# Designing a nanobody against a Leptospira DUF4926 protein

The target was a DUF4926 domain-containing protein from Leptospira, and the sequence used may represent just one domain of it.

Target sequence: MSPFKEHEIVRLKRSIDSIPAGAIGTIVFVYHDPRVAYEIEFLDNDGNTLAILAVEEENIEKAPKV

The site spanned several strands, their neighbouring loops and a short helical stretch, and it mixed hydrophobic with charged side chains. The binder was a nanobody (VHH).

Starting sequence: EVQLLESGGGLVQPGGSLRLSCAASGRTSSILVMAWFRQAPGKERELVSEITSSGFTKYADSVKGRFTISRDNSKNTLYLQMNSLKPEDTAVYYCNAETYYRGRTQDYWGQGTLVTVSS

Modelled complex:
């Protein structure tokens, strides 16, 4: 079972693509096949989608609820 | 969608080196894993090496210590440095990208680039 669930708020531990380490996002999907991965939506200051990235567990951690 | 374009294949003598490139374009932010596969005549396609977006790598036993996979995320380009080439490395080499987007996983493949190792 994955340690993170859909709708959880997480923080990037490392910069990925143009999204810096420390960025806060919401998990919008959890993949289990062929490997475990998390699809994360990052929002800009206006609440619009800035980016959607798939990342591995090792690159994220729980973040305070907003 | 994702498009992959390989280059760098050619004819090389045993013991020689080649560097393969694979340029990725399109929705590259959805790519979690990139890989090199190869297929020799009369054989099944086999994994040569893969690299994840976090930089974790895997190698087939037959190429460990001779091949090095790397990825330049600023250029969305995958590389395979092949050293100490052997006739057994002769194959068509394919670039592969494994994408994860909007709840779907999908593989994308390049057209392949031929590597021939012969005296």
């Amino acid at each position: 079972m994955s340690p993170f669930k859909e709708h959880e708020i997480v923080r990037l531990k490392r910069s990925i693509d143009s999204i810096p380490a420390g960025a806060i996002g919401t998990i919008v999907f959890v993949y289990h096949d062929p490997r475990v991965a998390y699809e994360i939506e990052f929002l800009d200051n206006d609440g619009n989608t800035l980016a959607i990235l798939a990342v591995e567990e090792e690159n994220i951690e729980k973040a305070p609820k907003v | 969608e994702v498009q992959l374009l390989e280059s760098g294949g050619g004819l090389v003598q045993p013991g020689g080196s080649l560097r393969l490139s694979c340029a990725a374009s399109g929705r590259t932010s959805s790519i979690l894993v990139m890989a090199w596969f190869r297929q020799a005549p009369g054989k099944e396609r086999e994994l040569v090496s893969e690299i994840t977006s976090s930089g974790f790598t895997k190698y087939a036993d037959s190429v460990k210590g001779r091949f090095t996979i790397s990825r330049d995320n600023s250029k969305n380009t995958l590389y395979l440095q092949m050293n100490s080439l052997k006739p057994e490395d002769t194959a068509v080499y394919y670039c592969n990208a494994e994408t994860y987007y909007r709840g779907r996983t999908q593989d994308y493949w390049g057209q392949g680039t031929l590597v021939t190792v012969s005296s």

All structures and binding effects described here were computed, and none was measured experimentally. Numbering runs sequentially along each chain and follows no antibody scheme.

At the start, the binder's CDR3 lay against target Y31, P34 and R35, while CDR1 and CDR2 met target R35 and the stretch from V55 to E58. Each step made replacements in the baseline, meaning the best design up to that point. Residues belong to the binder unless marked as the target's.

## Step 1: S29→D

S29 in CDR1, which only grazed target D17, I52 and L53, was replaced with aspartate. The variant's predicted engagement with the target faded sharply, and the baseline was kept.

The variant could not be placed reliably on the target. One plausible cause was repulsion between the new carboxylate and target D17.

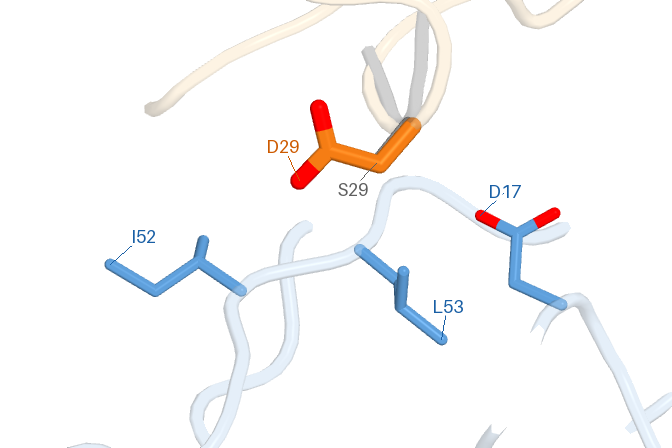
S29→D laid onto the earlier design's pose near target D17, I52 and L53, with the old side chain gray, the new one orange and target residues blue. The close-ups each come from a single predicted structure, whose polar contacts are dashed; some don't hold up in repeat predictions, and the text doesn't count them.

## Step 2: L32→V and E98→H

L32 in CDR1 rested against target R35, V55 and E56, while E98 in CDR3 touched target P34 and formed a salt bridge with target R35. Introducing valine and histidine, respectively, gave much looser predicted binding, so neither was kept.

No trustworthy pose emerged. Valine has a shorter reach than leucine, and histidine lacks the negative charge that pairs with arginine, so either replacement or both could have been responsible.

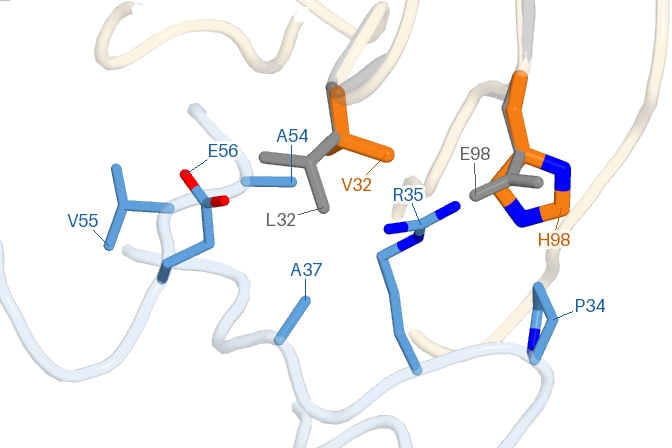
L32→V and E98→H laid onto the earlier design's pose, beside target P34, R35, V55 and E56.

## Step 3: Y100→F

Y100 in CDR3 nestled among target Y31, P34, R35, A37 and A54 and made a hydrogen bond to that arginine. With phenylalanine in place, the binder appeared to match the baseline in predicted binding, and tyrosine stayed.

F100 touched the same residues without the hydrogen bond, and E98 lost its contact with target P34. This suggested that the aromatic ring mattered more than its hydroxyl.

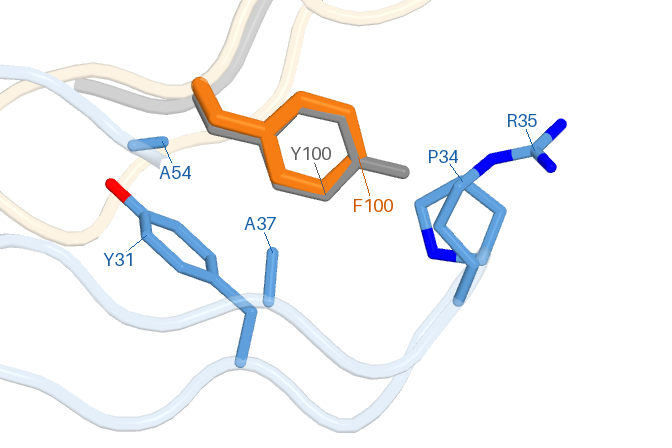
Y100→F among target Y31, P34, R35, A37 and A54.

## Step 4: F56→R

F56 in CDR2, which had no consistent contact with the target, was replaced with arginine. Modelled engagement intensified, and the variant became the baseline.

R56 formed salt bridges with target E56 and E58. A long, positively charged side chain probably suited this acidic edge of the site, where phenylalanine had found no partner.

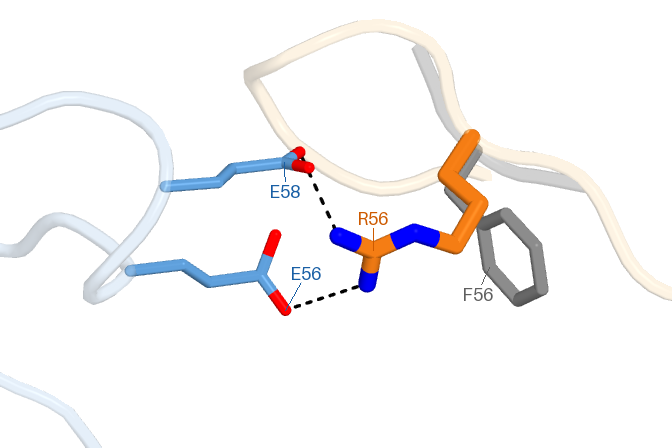
F56→R beside target E56 and E58.

## Step 5: S29→R

In the new baseline, S29 made a hydrogen bond to the backbone of target I52. Introducing arginine left predicted binding about steady, and the baseline did not change.

R29 formed a salt bridge with target D17 and a hydrogen bond to its backbone, lay against target A51 and L53, and shared a backbone hydrogen bond with target A54. Positive charge seemed better tolerated here than negative charge. The added contacts brought no clear gain, perhaps because ordering and desolvating a flexible arginine offset them.

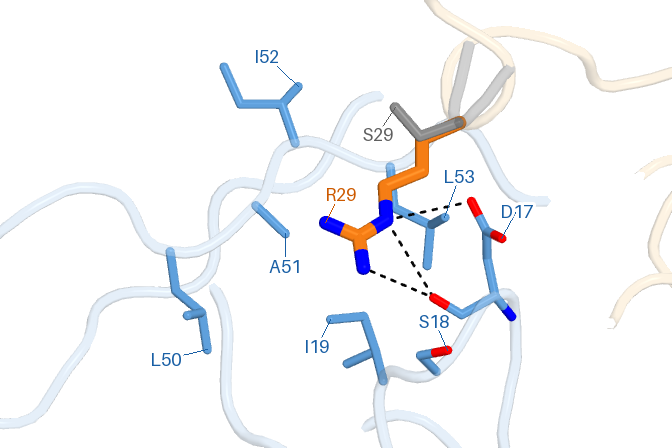
S29→R near target D17, A51, I52 and L53.

## Step 6: L32→F

L32, now in contact with target R35, A54, V55 and E56, was replaced with phenylalanine. With the ring in place, the binder was predicted to underperform the baseline, so leucine was retained.

F32 kept those neighbours and also reached target A37, while binder S54 gained a hydrogen bond to target E56. Despite touching more of the target, the rigid ring may have fitted this surface less comfortably than leucine did.

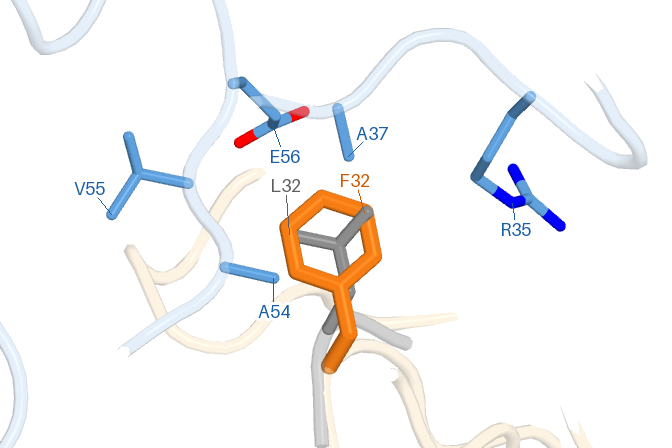
L32→F against target R35, A37, A54, V55 and E56.

## Step 7: S30→K and Y100→W

S30 in CDR1 only brushed target A54, whereas Y100 sat against target Y31, P34, R35, A37 and A54. They became lysine and tryptophan. The variant's computed engagement fell steeply, and both replacements were dropped.

Its position on the target was uncertain. Tryptophan may have been too bulky for the space that tyrosine filled, but its effect could not be separated from that of the lysine.

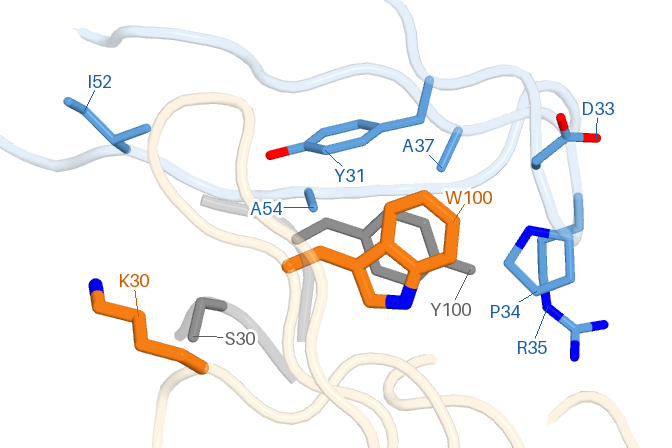
S30→K and Y100→W with target Y31, P34, R35, A37, I52 and A54.

## Step 8: L32→Y

L32, still lying against target R35, A54, V55 and E56, was replaced with tyrosine. This gave far looser modelled binding, and the baseline stood.

Like phenylalanine, Y32 added a contact with target A37. Binder S54 also gained a contact with target I16 and a hydrogen bond to target E56. The ring was probably again an awkward shape, and burying a hydroxyl without a partner may have added to the cost.

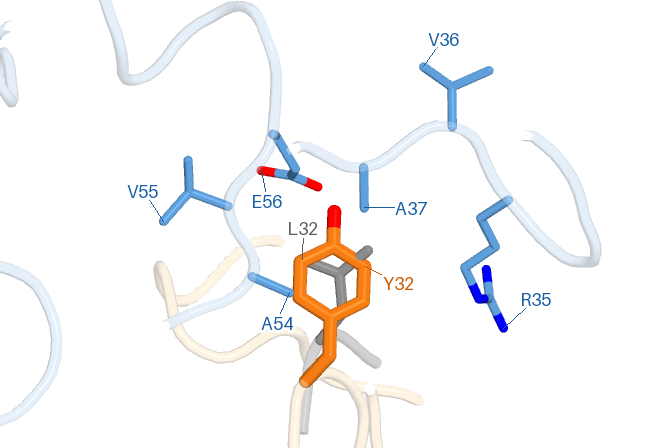
L32→Y against target R35, A37, A54, V55 and E56.

## Step 9: D107→E

D107 in CDR3 had no lasting contact with the target, and glutamate lengthened it by one methylene group while preserving the charge. With E107 in place, the binder was predicted to outbind the baseline, and the replacement was carried forward.

E107 made no lasting contact either. Elsewhere, S54 came to touch target I16, and R56 lost its salt bridge with target E58 and sat near the like-charged target R35. L32 lost contact with that same arginine, and R102 lost a backbone hydrogen bond to target Y31. These shifts did not explain the gain.

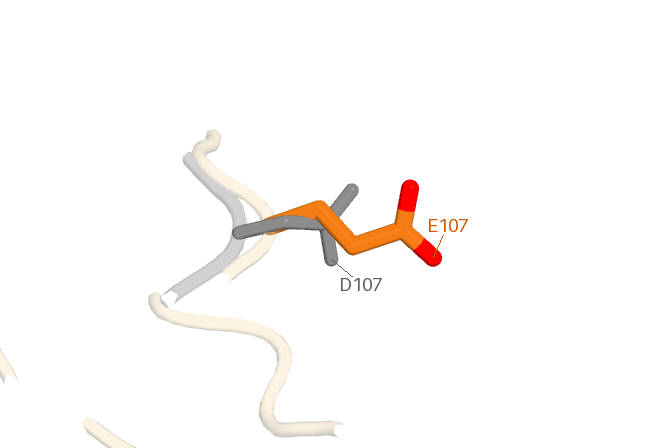
D107→E, with no target residue close enough to be drawn.

## Step 10: Y100→V

Y100, whose ring touched target Y31, P34, R35, A37 and A54, was replaced with valine. Predicted engagement weakened greatly, and tyrosine was kept.

No reliable complex was obtained. A small, branched side chain probably could not span this patch. Together with the tolerance of phenylalanine, this pointed to a need for an aromatic ring of about tyrosine's size.

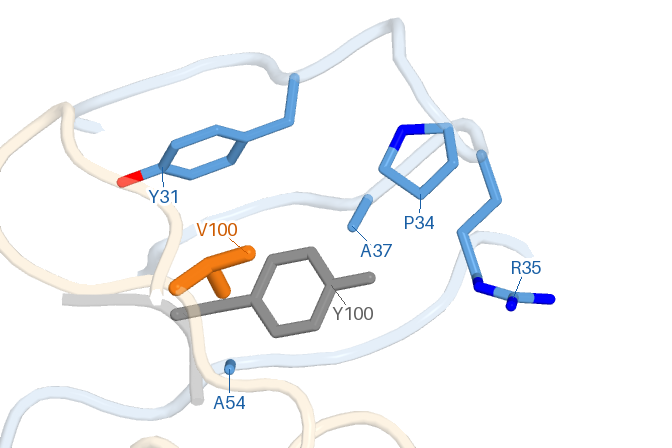
Y100→V with target Y31, P34, R35, A37 and A54.

## Step 11: G103→N

G103 in CDR3 made backbone hydrogen bonds with target Y31 and E39. Introducing asparagine loosened predicted binding, so glycine remained.

N103 leaned on target F29 and kept the bond to target Y31, but lost the one to target E39. L32 regained its contact with target R35, and R102 its bond to target Y31. Glycine can adopt backbone angles that other residues find costly, which may have let this loop meet the target glutamate.

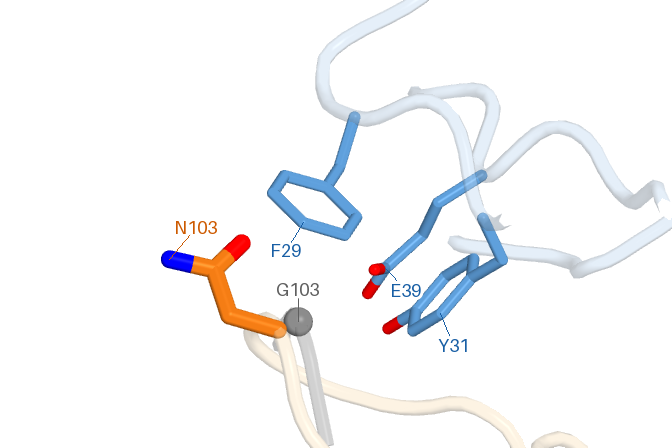
G103→N near target F29, Y31 and E39.

## Step 12: Y101→F

Y101 in CDR3 met target Y31 through a backbone hydrogen bond. With phenylalanine in place, the binder was expected to bind about as well as the baseline, which was left unchanged.

F101 preserved the bond. The hydroxyl seemed dispensable, consistent with a contact made through the main chain.

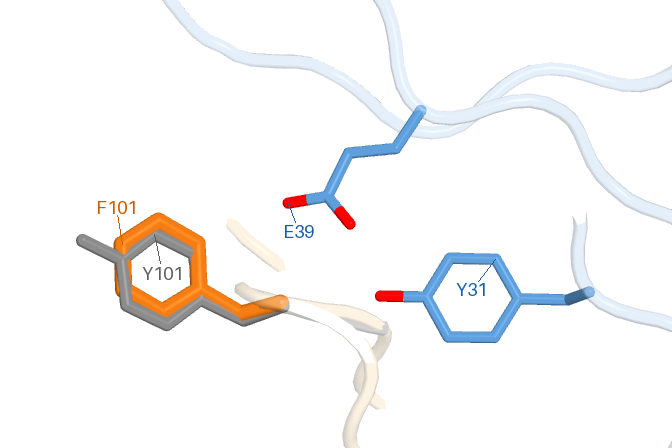
Y101→F near target Y31 and E39.

## Step 13: R56→L

R56, which formed a salt bridge with target E56 while lying close to target R35, was replaced with leucine. The variant's modelled engagement dropped markedly, and arginine was retained.

L56 only skimmed target R14, E56, E58 and N59. Losing the salt bridge apparently outweighed any relief from having two positive charges close together. Both hydrophobic residues seen at this position, phenylalanine and leucine, fared worse than arginine.

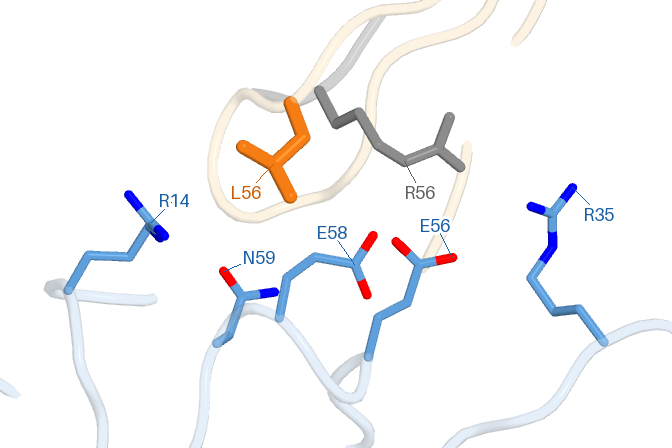
R56→L near target R14, R35, E56, E58 and N59.

## Step 14: S29→R and T105→A

S29 lightly touched target D17 and L53, and T105 in CDR3 rested on target Y31 and P34. Introducing arginine and alanine, respectively, gave tighter predicted binding, and the double variant became the baseline.

This time R29 only grazed target D17 and L53, while A105 kept the contact with target Y31 alone. The contacts offered no clear explanation. S29→R had been neutral on an earlier baseline, but T105→A was never tried alone, so the gain could be credited only to the pair.

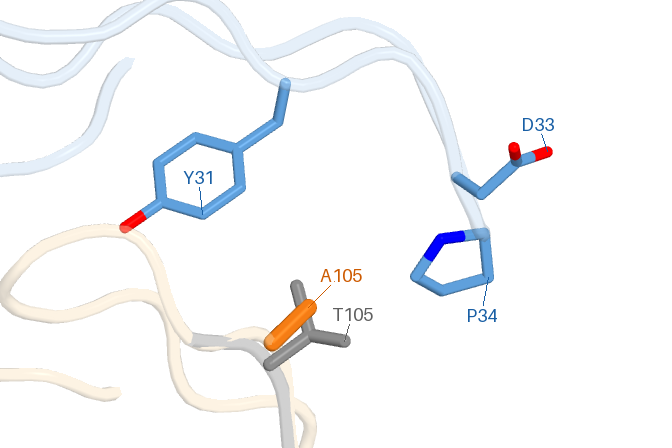
T105→A beside target Y31, D33 and P34.

## Step 15: L32→H

L32, which in this baseline touched target V55 and E56, was replaced with histidine. With H32 in place, the binder fell far short of the baseline in predicted binding, and leucine stayed.

H32 made a hydrogen bond to the backbone of target A54 and lay against target A54 and V55. It no longer touched target E56, against which binder R56 now rested. The new bond probably did not repay the cost of putting a polar ring on a partly hydrophobic surface.

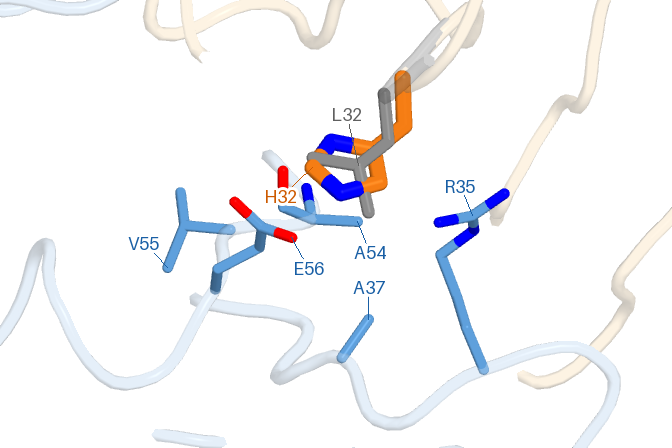
L32→H with target R35, A37, A54, V55 and E56.

## Step 16: L32→F

L32, resting on target V55 and E56, was again replaced with phenylalanine, now alongside R29, A105 and E107. The variant's predicted engagement faded severely, and the replacement was discarded.

F32 touched target R35, A37, A54, V55 and E56. R29 gained hydrogen bonds to target S18 and the backbone of target D17, and T52 met target E56. However, S54 lost its hydrogen bond to target N59, and A105 lost contact with target Y31. The larger ring may have shifted the binder at the expense of its fit elsewhere.

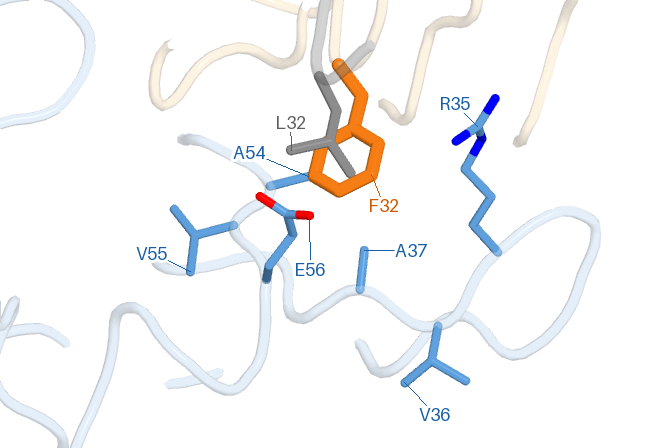
L32→F against target R35, V36, A37, A54, V55 and E56.

## The resulting design

The best design was the one from step 14, carrying S29→R, F56→R, T105→A and D107→E. It was predicted to bind far better than the starting nanobody, and its interface was modelled with confidence.

Final sequence: EVQLLESGGGLVQPGGSLRLSCAASGRTRSILVMAWFRQAPGKERELVSEITSSGRTKYADSVKGRFTISRDNSKNTLYLQMNSLKPEDTAVYYCNAETYYRGRAQEYWGQGTLVTVSS

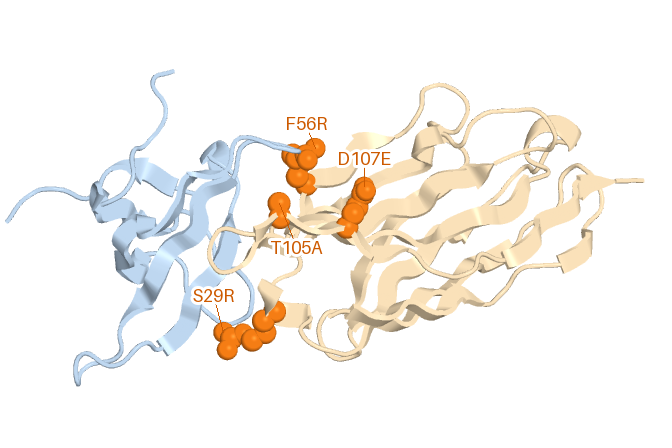
The whole final complex, with the target pale blue, the binder pale orange and side chains that differ from the start as orange spheres.

## What this target wants from a binder

The predictions favored tyrosine or phenylalanine at position 100, covering target Y31, P34, R35, A37 and A54, and leucine at position 32, against target V55 and E56. They also favored arginine at position 56, opposite target E56, and glycine at 103, within the stretch from Y101 to R104 that made backbone hydrogen bonds with target Y31 and E39. E50 and E98 formed salt bridges with target R35 and V33 rested against it, although none of these was tested alone. E107 and the pairing of R29 with A105 were favored for reasons the contacts left unclear.

The predictions disfavored aspartate at 29, rings at 32, hydrophobic residues at 56, valine at 100 and asparagine at 103, as well as the pairs V32 with H98 and K30 with W100. Extra contacts were a poor guide to predicted binding, and matching the local size and charge appeared to matter more.